# Reading a nanobody interface on a DUF2283 protein

The target is a bacterial DUF2283 domain-containing protein, and the sequence used here may be just one domain of it. Its binding site spans strands that mix charged and aromatic side chains, along with the neighboring loops.

Target sequence: MEARLTFEYDELGDILYIRSVPPYPEQETEQLAYNVFARRNPRSGAIEGIEILFFTQWLLKEGAPRVKGLGELFAGSRSAAHE

Starting nanobody: EVQLVESGGGVVQPGRSLRLSCAASGFTISDYTMHWVRQAPGKGLEWIGNIRTGGLTAYNPSLKSLVTISRDDSTNTLYLQMNSLRAEDTAIYYCARKWELYTVGSGYYWGKGTLVTVSS

All structures and binding effects here come from computation, not measurement. Residues are numbered sequentially along each chain, without an antibody numbering scheme. Each design applies one or more swaps to the running best, which at first is the starting nanobody.

## The target's loops around F54 and P25

The first design is Y59N, in the binder's CDR2, where the tyrosine only grazes target F54. The swap is predicted to leave affinity about the same. Asparagine grazes F54 too, suggesting that the ring adds little, and Y59 stays.

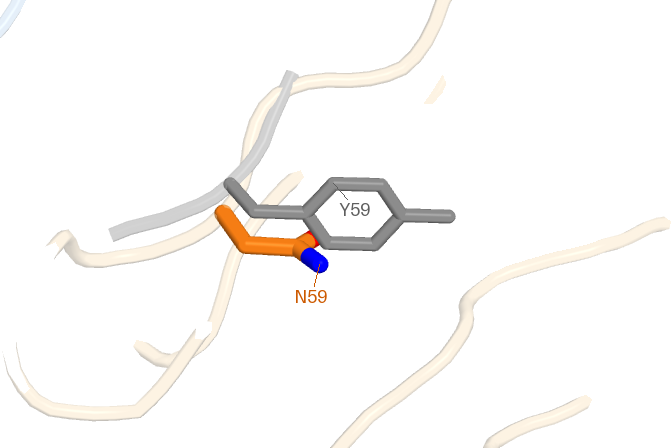
Y59N is shown with the old side chain gray and the new one orange, with no target residue (blue in these close-ups) near enough to draw. Throughout, dashed lines are the polar contacts of just the one model drawn; the text counts only contacts that most of the models share.

L101W replaces a CDR3 leucine that rests on target P25. Under this swap, predicted affinity hardly moves. Tryptophan rests on the same proline, so its extra bulk seems to find no new partner. The starting nanobody remains the running best.

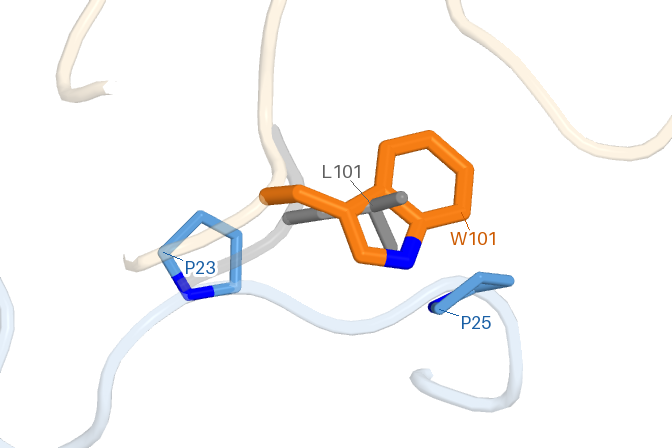
L101W is shown beside target P23 and P25.

## CDR2 and the strand surface

R52Y replaces an arginine that lies against target T29 and F37 and forms a salt bridge with target E51. Set against the running best, the variant comes out ahead in predicted affinity. Tyrosine keeps the T29 and F37 contacts, and both packs against E51 and hydrogen bonds to it. A ring with a polar tip probably suits this partly greasy, partly charged patch. R52Y is carried forward.

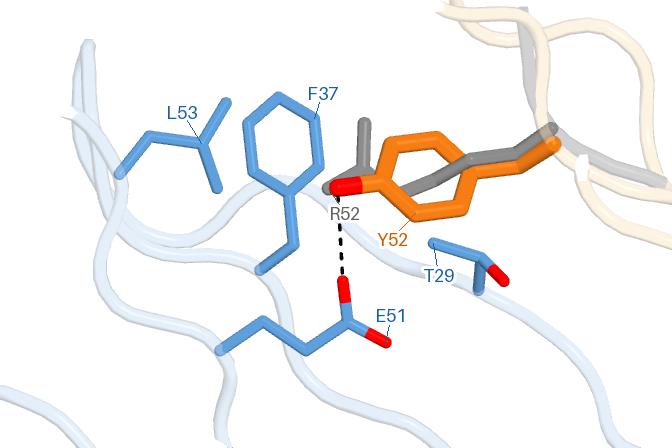
R52Y is shown among target T29, F37, E51 and L53.

Next door, T53I replaces a threonine that hydrogen bonds to the backbone of target Q27. The change decreases predicted affinity. Isoleucine leans on target P25 instead, and binder E100 loses its packing against target R19. The nonpolar contact apparently does not repay these losses, so T53 stays.

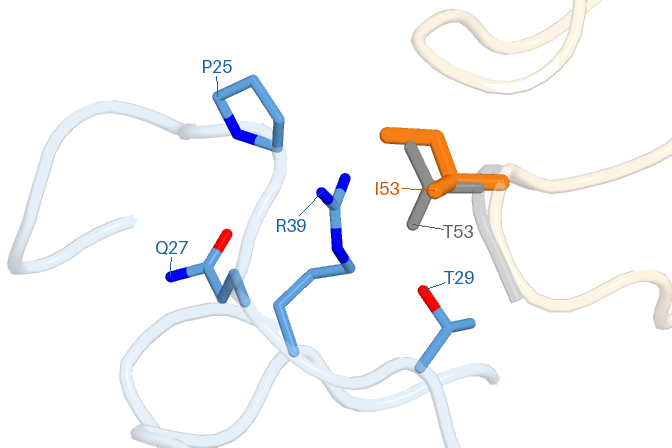
T53I is shown with target P25, Q27, T29 and R39.

## The base of CDR3

Y108A removes a ring that lies against target D10 and L12 and hydrogen bonds to D10. Predicted affinity moves sharply downward, and no reliable bound structure emerges. Alanine presumably has too little reach to replace either the packing or the hydrogen bond.

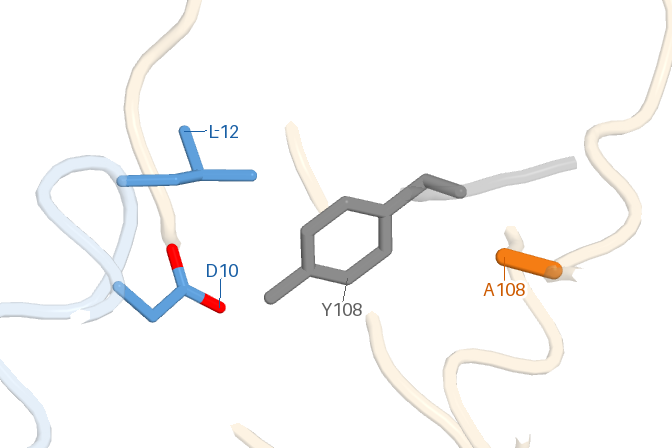
Y108A is shown beside target D10 and L12.

Y52W+Y108K changes the tyrosine on target T29, F37 and E51 together with the one on target D10 and L12. In computed affinity, the pair comes out far behind the running best, and its placement is uncertain. Tryptophan lacks the hydroxyl and lysine lacks the ring, but the loss cannot be assigned to either alone. Both tyrosines stay.

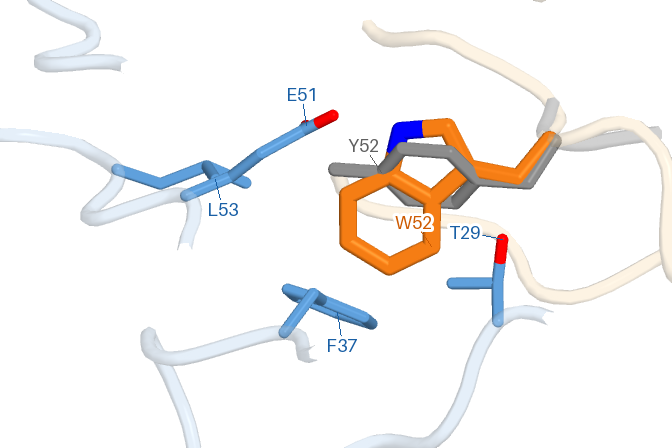
Y52W is shown with target T29, F37, E51 and L53, with the variant laid onto the earlier design's pose.

K98L replaces a lysine that forms salt bridges with target E8 and D10 and lies against target Y17. The swap greatly decreases predicted affinity, leaving no dependable model of the complex. Leucine is uncharged, so the likely cost is leaving those acids without their positive partner.

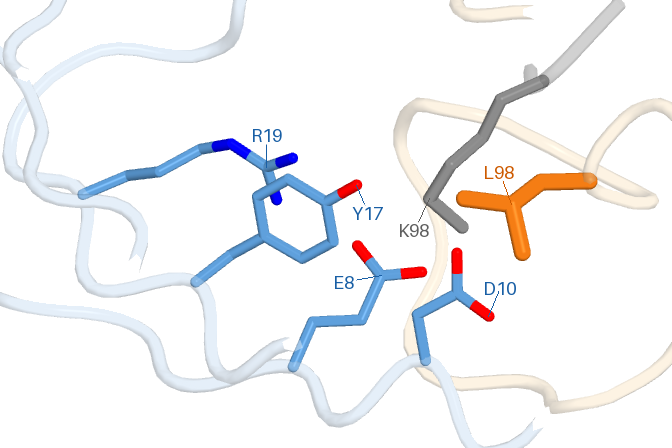
K98L is shown with target E8, D10, Y17 and R19.

## Packing from CDR1 and CDR2

D31L changes a CDR1 aspartate that sits against target P25. Under this swap, modelled affinity drops steeply, and the binder cannot be placed with confidence. Leucine would seem a reasonable neighbor for proline, so the contacts do not explain this result.

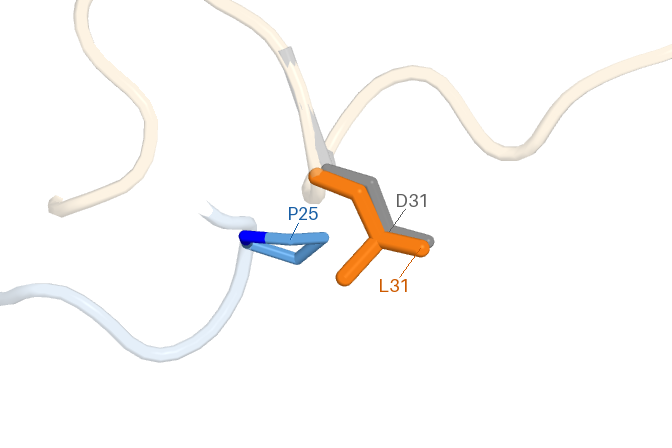
D31L is shown near target P25, with the variant laid onto the earlier design's pose.

L56D replaces a CDR2 leucine nestled against target T29, E30 and F37. The variant's predicted affinity falls far behind the running best, with no trustworthy binding geometry. Aspartate probably gives up nonpolar packing while bringing a negative charge close to E30. L56 stays.

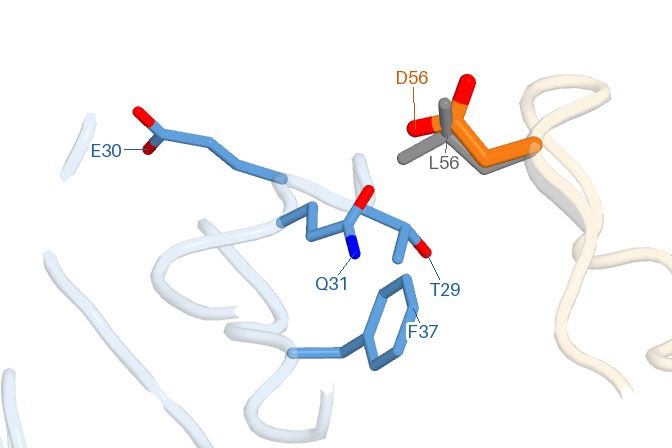
L56D is shown with target T29, E30, Q31 and F37, with the variant laid onto the earlier design's pose.

## Charges along CDR3

K98N puts a polar amide in place of the lysine that meets target E8, D10 and Y17. The change is predicted to weaken binding greatly, and the bound arrangement is unresolved. Taken with K98L, this suggests that polarity alone is not enough, and that the site needs lysine's charge, its reach or both.

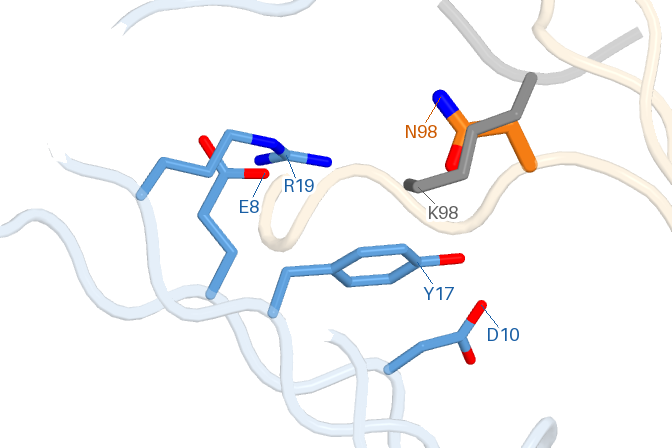
K98N is shown with target E8, D10, Y17 and R19.

K98P+E100A removes the same lysine along with a nearby glutamate. In the running best, E100 forms a salt bridge with target R19, packs against R19 and P23, and sits near the like charge of target E8. Under the pair, predicted affinity moves downward. Neither new residue holds a steady contact, and binder L45 loses touch with target L12. The missing salt bridges are a plausible cause, though the contacts do not explain why the drop is milder than for K98L or K98N. Neither swap is kept.

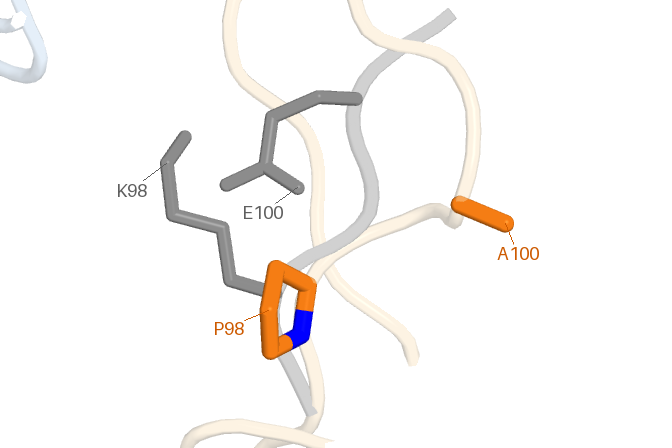
K98P+E100A is shown with the old binder laid onto the new pose and no target residue near enough to draw.

W99E+L101W changes two residues that have no consistent target contact in the running best. This variant comes out ahead in predicted affinity, and both swaps are carried forward. Neither new side chain settles on the target in this model, but E100, between them, trades target R19 for a salt bridge with target R39 and leaves the vicinity of target E8. The benefit may therefore be indirect, through the arrangement of the loop. L101W was neutral earlier, but in a different background, so neither swap can take sole credit.

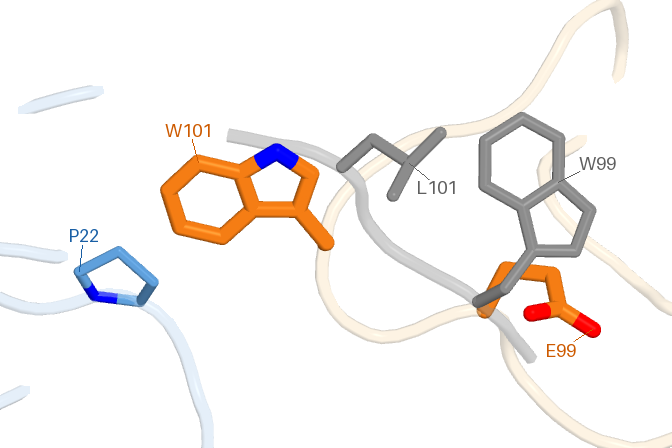
W99E+L101W is shown with target P22.

## CDR1 and the proline-rich loop

D31I puts a branched, nonpolar side chain in place of the aspartate resting on target P25. The swap increases predicted affinity and joins the running best. Isoleucine itself only brushes P25, but binder Y102 gains a backbone-to-backbone hydrogen bond with target P23 and packs against target Y24 and P25, while binder E100 lets go of P23.

The gain may come from CDR3 fitting this loop more closely. It is no general reward for greasiness, since D31L fared so poorly. That design also lacked W99E+L101W, so side-chain shape, background or both could account for the difference.

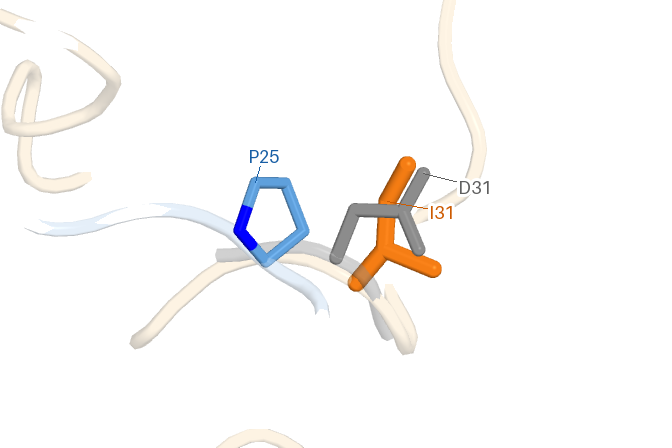
D31I is shown beside target P25.

## CDR2 and CDR3 across the strands

Y52R restores the original arginine in place of the tyrosine that touches target T29, F37 and E51. Computed affinity moves downward. Arginine regains its salt bridge with E51 and keeps F37 but loses T29, while binder W101 picks up target R39. Tyrosine is thus preferred in both backgrounds, probably for its combination of packing and hydrogen bonding.

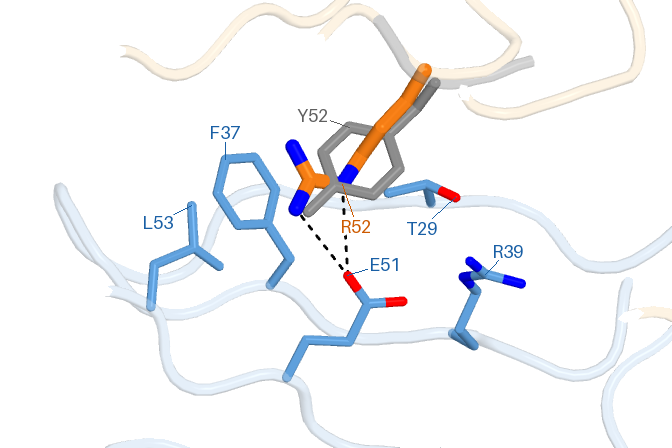
Y52R is shown with target T29, F37, R39, E51 and L53.

Y52N+Y102W changes that same tyrosine and the CDR3 tyrosine lying along target P23, Y24 and P25. Set against the running best, its predicted affinity comes out far behind. The binder adopts a different pose, in which N52 hydrogen bonds to target E51 and touches target F37 and L53, while W102 has no lasting contact. A hydrogen bond to E51 is evidently not enough to preserve the fit, though either swap could be responsible.

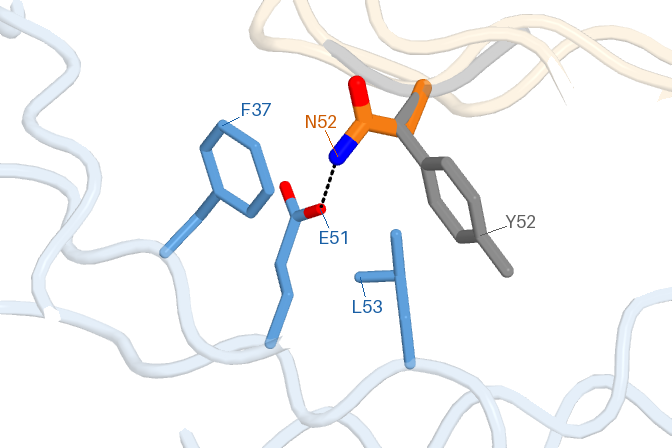
Y52N is shown with target F37, E51 and L53, with the old binder laid onto the new pose.

Y52R+Y59V replaces the tyrosine on target T29, F37 and E51 and the one that skims target F54. Together, the swaps decrease predicted affinity. Arginine touches T29 and F37 and pairs with E51, and valine still only skims F54. Binder T53 gains a hydrogen bond to target T29, and binder W101 meets target R39. The outcome resembles that of Y52R alone, which points to position 52 as the likely cause, even with the T29 contact retained.

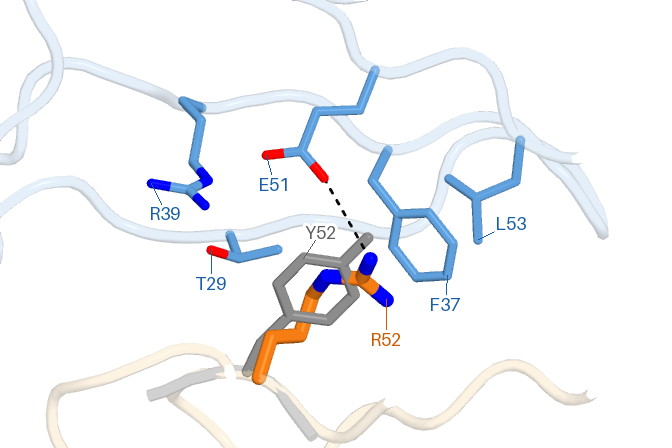
Y52R is shown among target T29, F37, R39, E51 and L53.

Y52L+T103W alters the same CDR2 tyrosine and a CDR3 threonine that lightly touches target R19, P22 and P23. Under these swaps, predicted affinity falls sharply. The pose shifts, with L52 against target F37 and L53, and W103 just reaching target E8. Binder I31 gains packing on target Y24 and P25, and binder T33 hydrogen bonds to target Y17. However, binder L45 loses target L12, and binder L56 loses target T29 and E30. The missing polar partner for E51, the added bulk at 103 or both may be at fault.

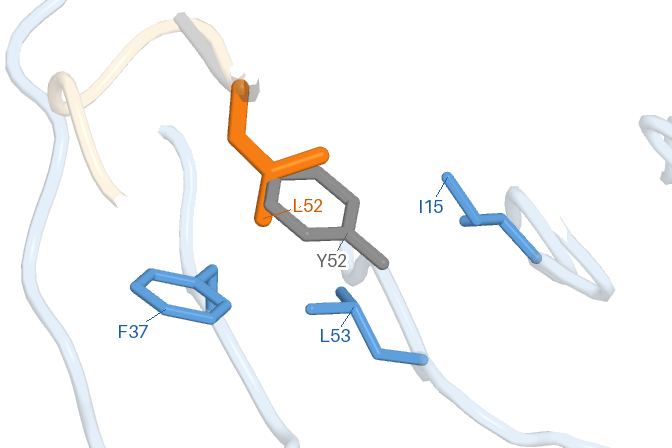
Y52L is shown with target I15, F37 and L53, with the old binder laid onto the new pose.

K98F puts an aromatic ring where lysine pairs with target E8 and D10 and rests on target Y17. The variant comes out far behind in predicted affinity, with no convincing bound pose. Phenylalanine could in principle pack against Y17, but like every other replacement tried here it lacks the positive charge that the acids appear to need.

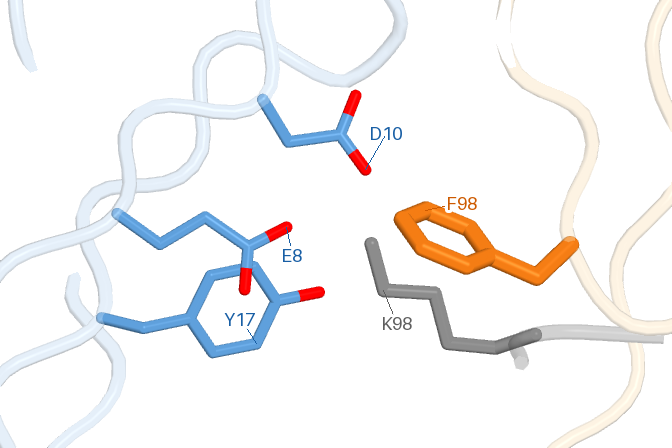
K98F is shown with target E8, D10 and Y17, with the variant laid onto the earlier design's pose.

## The whole interface

The best design overall is D31I+R52Y+W99E+L101W, which is predicted to bind far better than the starting nanobody. Its interface is modelled with confidence, and in this final model binder W101 joins Y102 along target P23, Y24 and P25.

Final sequence: EVQLVESGGGVVQPGRSLRLSCAASGFTISIYTMHWVRQAPGKGLEWIGNIYTGGLTAYNPSLKSLVTISRDDSTNTLYLQMNSLRAEDTAIYYCARKEEWYTVGSGYYWGKGTLVTVSS

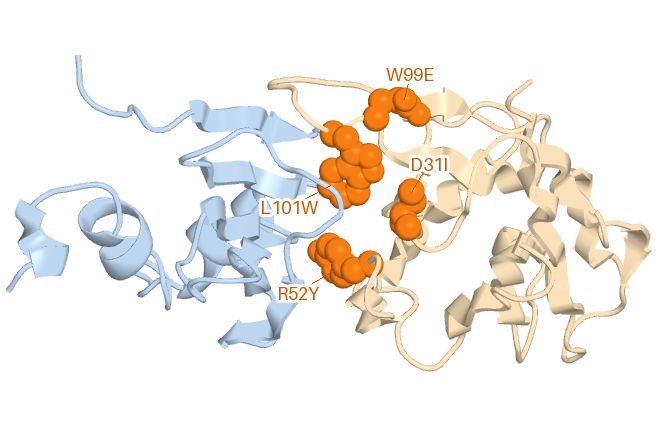
The final complex is shown with the target pale blue, the binder pale orange and the side chains that differ from the start as orange spheres.

The predictions favor a binder that meets target E8 and D10 with a long, positive side chain, K98, and covers target D10 and L12 with a hydrogen-bonding ring, Y108. Around target T29 and F37, they favor a nonpolar L56 and a tyrosine at 52 that also hydrogen bonds to target E51, with a small, polar T53 alongside. The binder's framework adds nonpolar contacts that no swap tested: V37, L45, W47 and W110 surround target L12, and W47 and P61 meet target F54.

Along the target's proline-rich loop, the favored combination is binder I31, E99, W101 and Y102, with E100 paired to target R39, although the gains here seem indirect and may depend on one another. The predictions argue against removing the charge at 98, trimming the ring at 108, putting an acid at 56 or trading Y52 for a salt bridge. They also caution against assuming that leucine can stand in for isoleucine at 31.